# Mutating a nanobody against a ParB/Sulfiredoxin domain-containing protein

The starting design is a 113-residue nanobody (VHH) that lays its three binding loops, the CDRs, across strands and neighboring loops of its target, a ParB/Sulfiredoxin domain-containing protein from Alphaproteobacteria. All structures here are computer models, and every effect on binding is predicted from them rather than measured.

Target sequence: MQTLKIKRYRVPVIGLQKHVDPLKGRLWGCDAITEAEIRTAVAARQFETEAWDSASANLQGPSGRDFHIRRVAHFVESGLPNDKHSIQLDLQRQPDGSEIGVMNGNHRIAAAIVRGDAHVEALLYVWDRVDISRLLPGAVET

Starting nanobody: QVQLQESGGGLVQPGGSLRLSCAASGTIDSNNALGWYRQAPGKERELVASILPGGRLHYAESVEGRFTISRDNVKNTLYLQMNSLKPEDTAMYYCRDMLEESWGQGTQVTVSS

Here is the predicted structure of the unmutated complex.
């Protein structure tokens, strides 16, 4: 039996990167996206302001790669919003064997990596017996 | 600030069905974590079912296969379809946004012959 607690944390990006790296492209079914491509999109002002789930067309696979670049570029330029609909992390084992799932916020995590942010604000979905300090050293409840 | 109002409870025989509703005063969407809880007399409140961001569903083992949580974002309503009801499902049922700390009045479900 499991219980679930939802808590807001400030999470070190370096630690989060050990569990998730959206720029590798696997979750989007595309080739890895480089920080240089994101910076080029920012310099060219190529931004996608619409959220993933509101965009038309199939964004899974190689044809969606440019959308993801423009979406990450948007957050690099505008900054990461800090509200309850921000980054949301599921602290339990995922089907691919990773210990943290991203339920929302993959583009924002990618943007934080490109920006070199030290931390992100995230809602952590903490199941019974999960040791936050082991999974995300330095994460602090806010 | 989203306020939630439960309804649809009642008295039902074992094996029966009920559908609970949870009307929201504000907008709910796929980024909300929404849940149904229940509290039987003398027991602690327990999470029964939840729909998490991205549409991930979770059910307590005691209700899995019998209860179904769903959401209608147009009507701003959360539902709990309860089938094959048992006397041990008798409880006050509550819905809420799982980030909120306050509880509504709840809706009573009583399963008895």
């Amino acid at each position: 039996m499991q219980t679930l607690k939802i808590k807001r944390y400030r999470v070190p990006v370096i630690g989060l990167q050990k569990h998730v790296d959206p720029l590798k492209g696997r979750l989007w079914g595309c080739d890895a996206i480089t920080e240089a491509e994101i910076r080029t999109a920012v310099a060219a002002r190529q931004f996608e302001t619409e959220a993933w789930d509101s965009a038309s067309a199939n964004l899974q696979g190689p044809s969606g790669r440019d959308f993801h670049i423009r979406r990450v570029a948007h957050f690099v330029e505008s900054g990461l919003p800090n509200d309850k609909h921000s980054i949301q992390l599921d602290l339990q084992r995922q089907p691919d064997g990773s210990e943290i799932g991203v339920m929302n916020g993959n583009h924002r995590i990618a943007a934080a990596i490109v920006r070199g942010d030290a931390h992100v604000e995230a809602l952590l979905y903490v199941w019974d017996r999960v040791d936050i300090s082991r999974l995300l050293p330095g994460a602090v409840e806010t | 600030q989203v306020q939630l109002q439960e309804s649809g409870g009642g008295l039902v025989q074992p094996g029966g069905s009920l559908r609970l509703s949870c009307a929201a005063s504000g907008t709910i969407d796929s980024n909300n974590a929404l849940g149904w809880y229940r509290q039987a007399p003398g027991k602690e409140r327990e999470l029964v079912a939840s729909i998490l961001p991205g549409g991930r569903l979770h059910y307590a083992e005691s209700v899995e296969g019998r209860f179904t949580i769903s959401r209608d974002n147009v009507k701003n309503t959360l539902y709990l379809q309860m089938n094959s009801l048992k006397p041990e499902d008798t409880a006050m049922y509550y819905c809420r946004d799982m980030l909120e700390e306050s509880w509504g009045q709840g809706t009573q479900v009583t399963v008895s012959s």

Residues are numbered sequentially along each chain, not by an antibody scheme.

In CDR1, Asn31 rests against target His85 and hydrogen-bonds to target Asn104, with a backbone hydrogen bond to target Gln88. Nearby, Ala33 meets target Tyr125. In CDR2, Leu52 lies against target Leu4, Met103 and Tyr125, and Pro53 against target Gln88, Met103 and Tyr125. In the same loop, Arg56 forms a salt bridge with target Asp90 and a hydrogen bond to target Gln94, while His58 leans on target Trp127. From CDR3, Leu99 reaches target Ile6, Lys84 and Leu123.

Each candidate is made from, and compared with, the best design so far, called the template. Mutations are always in the binder.

## 1. What happens with Asn31 to Leu and Pro53 to Ala together?

Result: Predicted binding is reduced, and the starting design remains the template. The candidate cannot be placed reliably on the target, so its contacts are unknown. Both original residues touch target Gln88, among others, and this pairing cannot show which mutation is responsible.

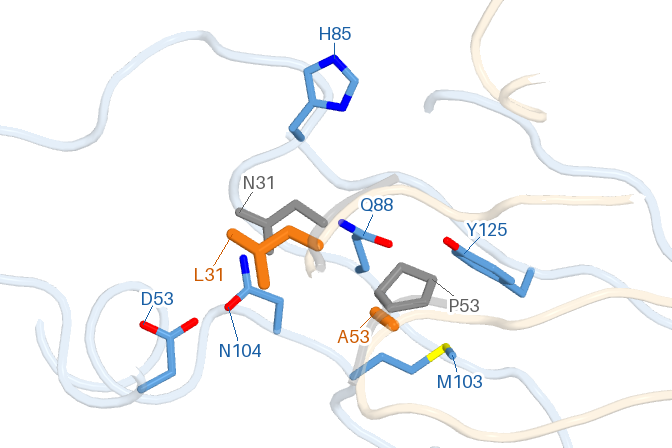
Asn31 to Leu and Pro53 to Ala, with old side chains in gray, new ones in orange, and target residues including His85, Gln88, Met103 and Tyr125 in blue. In every panel, a dashed line is a polar contact in that particular model; some don't hold up in repeat predictions, and the text doesn't count them.

## 2. How does Ser30 to Asp fare?

Result: Predicted binding is essentially unchanged, so the template stays. Ser30 in CDR1 only grazes target Asp53, and the aspartate finds no lasting partner. The added charge appears to lie outside the working interface.

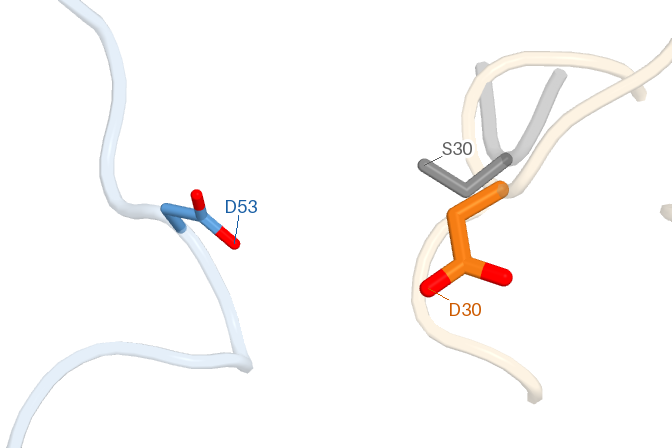
Ser30 to Asp, shown with target Asp53.

## 3. What does Gly54 to Ala do?

Result: The mutation is computed to be favorable, and Ala54 enters the template. Glycine at this CDR2 position hardly reaches target Met103, whereas alanine sits against it. The added methyl group probably fills a small space beside the nonpolar methionine side chain.

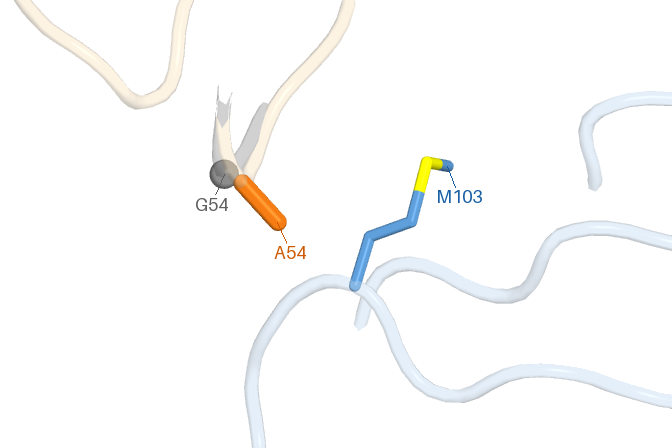
Gly54 to Ala beside target Met103.

## 4. What is the effect of Leu99 to Ile?

Result: This candidate ranks higher and becomes the template. Both side chains contact target Ile6 and Leu123 from CDR3, and elsewhere binder His58 gains a contact with target Gln2. Isoleucine branches closer to the backbone and may fit this hydrophobic patch better, though its unchanged partners leave the reason uncertain.

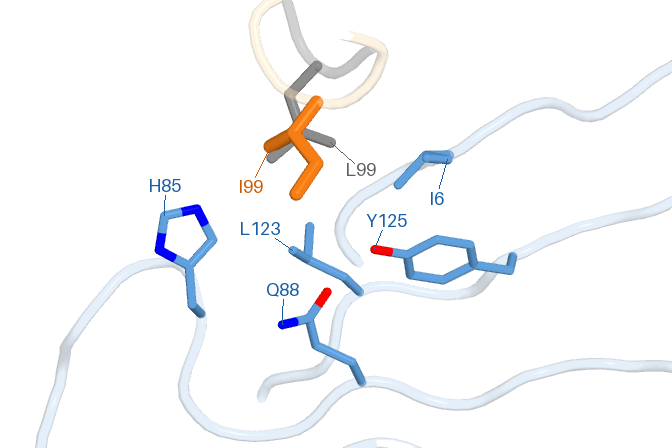
Leu99 to Ile among target Ile6, His85, Gln88, Leu123 and Tyr125.

## 5. How does the design respond to Ala54 to Leu?

Result: The mutation is predicted to weaken binding greatly, and Ala54 is kept. Leucine still touches target Met103, but binder His58 loses its hydrogen bond and packing with target Gln2, while binder Met98 meets target Ile6. These distant changes suggest that a space suited to a methyl group takes leucine only by shifting the nanobody.

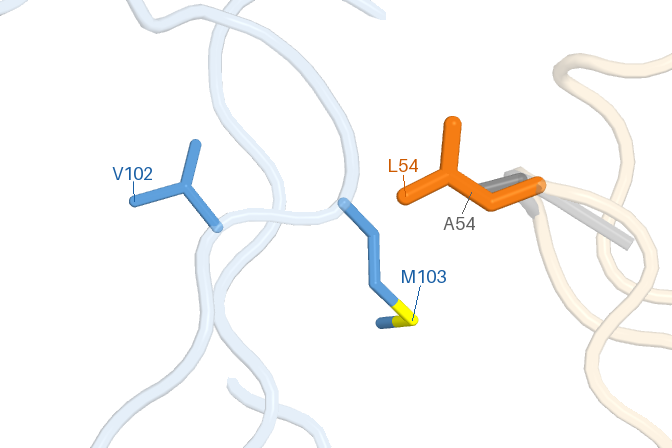
Ala54 to Leu next to target Val102 and Met103.

## 6. What does Asn31 to Leu do alone?

Result: The candidate ranks about level with the template and is not adopted. Leucine keeps the contact with target His85 and the backbone hydrogen bond to target Gln88. It adds packing against target Asn104, while binder His58 loses its packing against target Gln2. This tolerance points to Pro53 to Ala as the likelier problem in candidate 1, although the template has since changed.

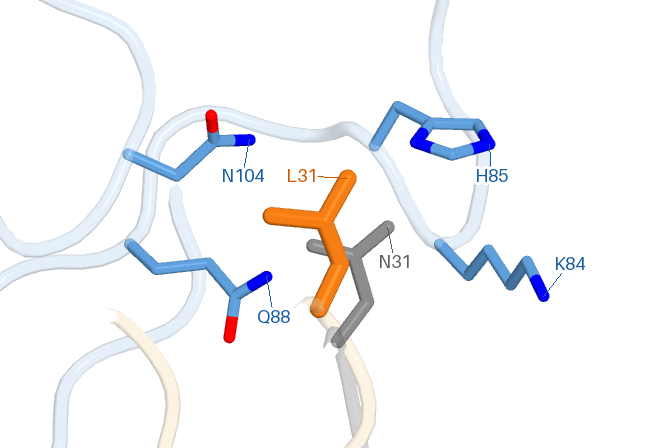
Asn31 to Leu with target Lys84, His85, Gln88 and Asn104.

## 7. What follows from Ser30 to Gly?

Result: The mutation is computed to be roughly neutral, and Ser30 stays. Neither residue holds a steady contact with the target, although binder His58 again slips off target Gln2. Together with candidate 2, this suggests that the side chain at position 30 contributes little.

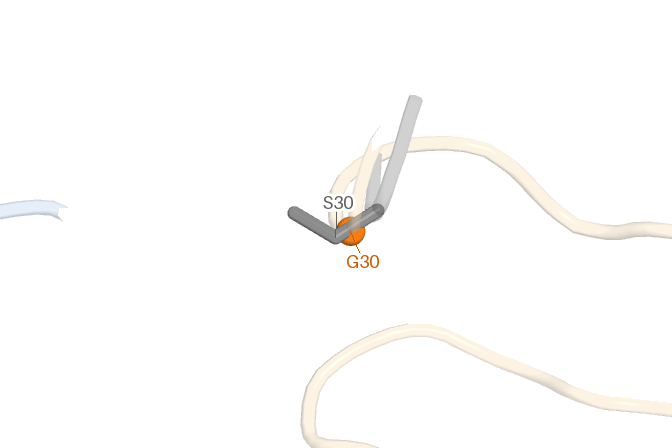
Ser30 to Gly, with no target residue near enough to draw.

## 8. How does Pro53 to Trp fare?

Result: The candidate is predicted to bind far more weakly and is set aside. Proline nestles against target Met103 and Tyr125, but with tryptophan no dependable binding arrangement emerges. Candidates with a smaller and a larger residue here have both lost ground, so proline's compact ring and its restraint on the CDR2 backbone may both matter.

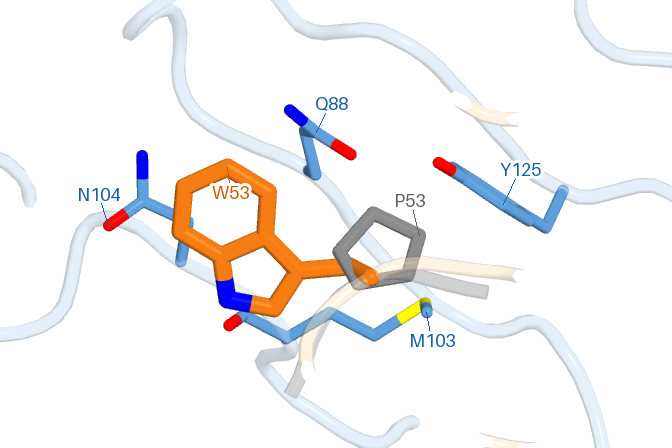
Pro53 to Trp among target Gln88, Met103, Asn104 and Tyr125.

## 9. What happens with Ile28 to Thr?

Result: Predicted binding is about the same, and the template is retained. Neither side chain at this CDR1 position engages the target steadily. Elsewhere, binder Asp29 gains a hydrogen bond to target His85, and binder His58 trades its contacts with target Gln2 for a hydrogen bond to target Gln92. These changes may offset one another.

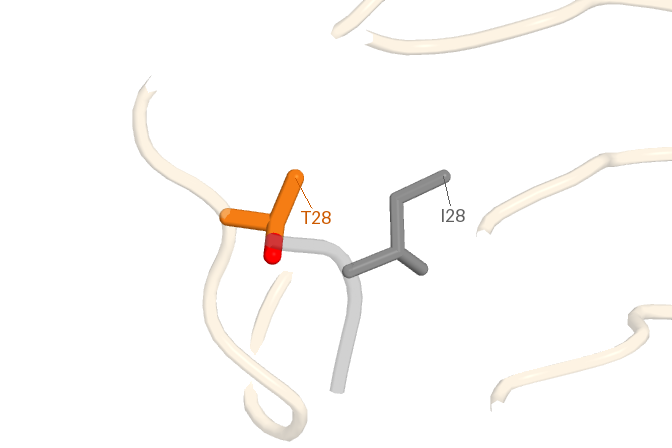
Ile28 to Thr, with the old binder laid onto the new pose and no target residue close enough to show.

## 10. What is the effect of Asn31 to Gly with Glu101 to Ile?

Result: The pair is computed to be strongly unfavorable, and neither mutation is kept. Gly31 preserves the backbone hydrogen bond to target Gln88 but gives up the packing against target His85. In CDR3, Glu101 brushes target Ile6, while its replacement has no stable contact. Binder Ile99 also loses target Leu123, and binder His58 switches its hydrogen bond from target Gln2 to Gln92. Lost packing and a looser CDR1 are plausible causes, but the two mutations cannot be separated.

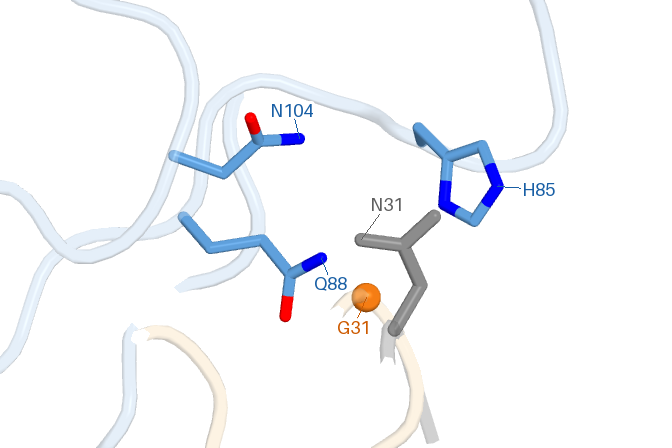
Asn31 to Gly with target His85, Gln88 and Asn104.

## 11. What does Arg56 to Tyr do?

Result: This candidate ranks lower, so Arg56 remains. Tyrosine keeps the contact with target Met103 but loses the salt bridge to target Asp90 and the hydrogen bond to target Gln94. A neutral ring apparently cannot replace a long, positively charged side chain that serves both nonpolar and polar partners.

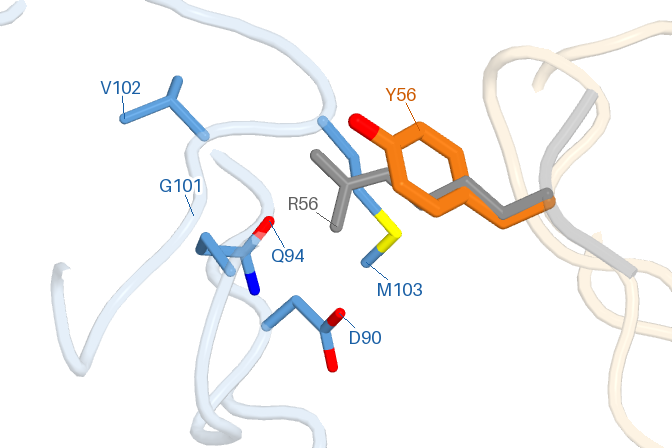
Arg56 to Tyr near target Asp90, Gln94 and Met103.

## 12. How does the design respond to Leu52 to Glu?

Result: Predicted binding is sharply reduced, and Leu52 stays. In the template, leucine sits among target Leu4, Tyr125 and Trp127, whereas the glutamate candidate has no trustworthy placement. The likely cause is the cost of burying a negative charge in a hydrophobic, aromatic patch.

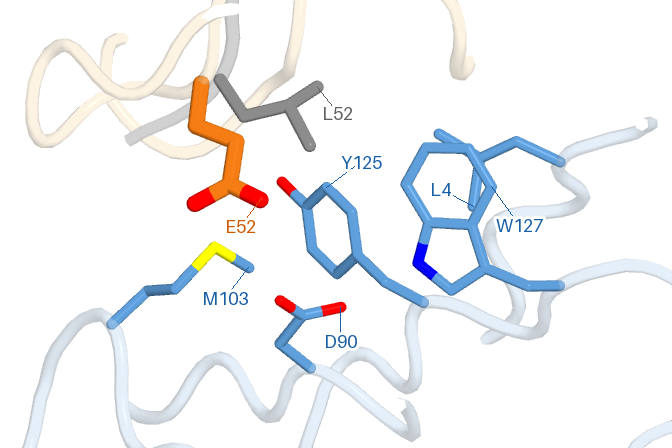
Leu52 to Glu, with the candidate laid onto the template's pose beside target Leu4, Asp90, Met103, Tyr125 and Trp127.

## 13. What follows from Ser50 to Ala?

Result: The mutation is predicted to strengthen binding and joins the template. Ser50 in CDR2 only skims target Trp127, alanine makes no steady target contact, and binder His58 loses its hydrogen bond to target Gln2. The contacts do not explain the gain.

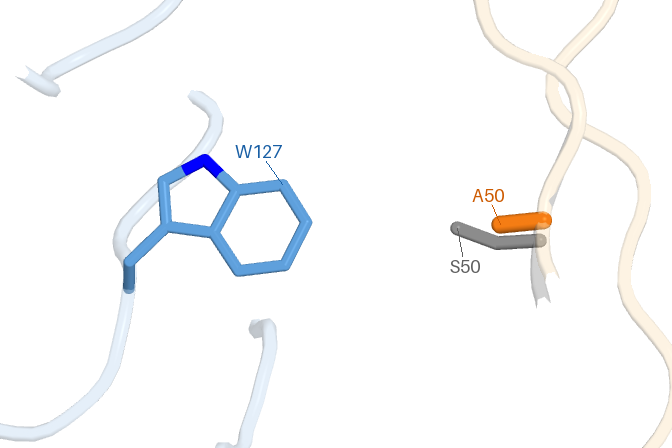
Ser50 to Ala, shown with target Trp127.

## 14. How do Asn31 to Leu and Asn32 to Ser fare together?

Result: The candidate is predicted to bind more tightly, and both mutations are carried forward. Position 31 exchanges a hydrogen bond to target Asn104 for packing against target His85 and Asn104, keeping its backbone bond to target Gln88. Position 32 has no lasting target contact before or after. Serine might help the loop present the leucine, but neither mutation can take the credit: Leu31 alone is neutral on an earlier template, and Ser32 is not tested alone.

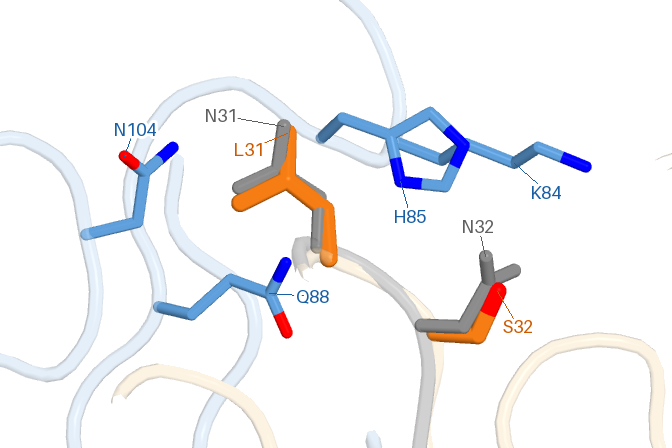
Asn31 to Leu and Asn32 to Ser with target Lys84, His85, Gln88 and Asn104.

## 15. What happens with His58 to Phe?

Result: Predicted binding is effectively unchanged, and His58 is retained. Both rings lie against target Trp127. Phenylalanine also reaches target Gln2, and binder Met98 picks up target Ile6, without a clear benefit. Either ring seems to serve here.

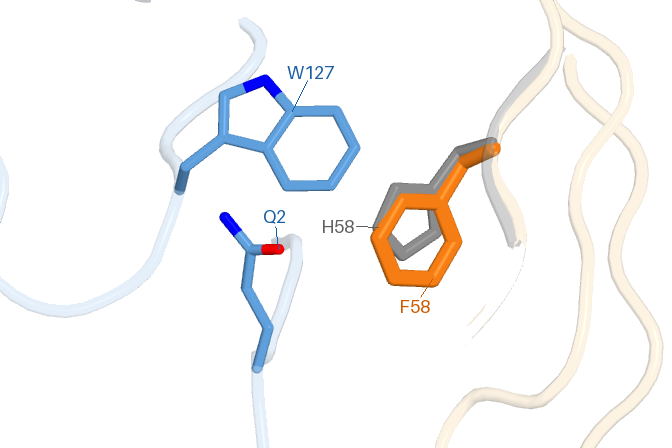
His58 to Phe beside target Gln2 and Trp127.

## The final design

Candidate 14 is the best overall and ranks far higher than the starting design. It carries Asn31 to Leu, Asn32 to Ser, Ser50 to Ala, Gly54 to Ala and Leu99 to Ile.

Final sequence: QVQLQESGGGLVQPGGSLRLSCAASGTIDSLSALGWYRQAPGKERELVAAILPAGRLHYAESVEGRFTISRDNVKNTLYLQMNSLKPEDTAMYYCRDMIEESWGQGTQVTVSS

Its interface is modelled with confidence. Alongside the main loop contacts, binder Met98 meets target Leu4, binder Glu101 forms a salt bridge with target Lys7, and framework Glu46 touches target Met1.

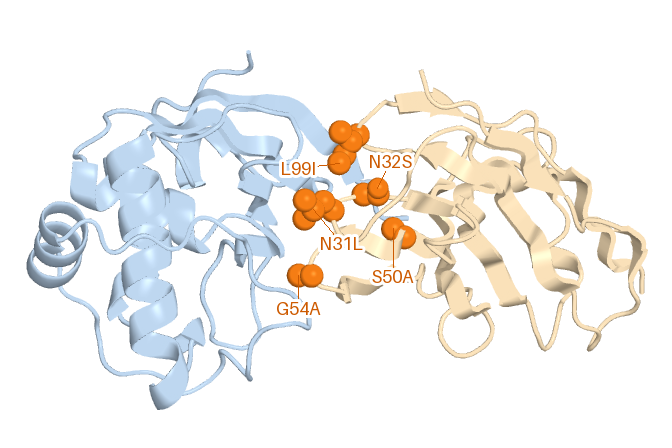
The final complex, with the target in pale blue, the binder in pale orange and side chains that differ from the start as orange spheres.

## What this target wants from a binder

The predictions favor a closely fitted, nonpolar CDR2 surface over target Leu4, Met103, Tyr125 and Trp127. On the binder, that means leucine at 52, proline at 53 and alanine at 54, where glycine seems too small and leucine too large. Beside them, they favor Arg56 to pair with target Asp90 and Gln94, and accept histidine or phenylalanine at 58 against target Trp127. Alanine is preferred to serine at binder position 50, for reasons that remain unclear.

In CDR3, the predictions prefer isoleucine to leucine at 99, against target Ile6 and Leu123. In CDR1, they favor Leu31 together with Ser32, with the leucine lying against target His85 and Asn104 and keeping the backbone bond to target Gln88. Binder positions 28 and 30 are indifferent to the mutations tried.

The models argue against a negative charge at binder position 52, bulk at 53 or 54, loss of the salt bridge at 56, and Gly31 combined with Ile101.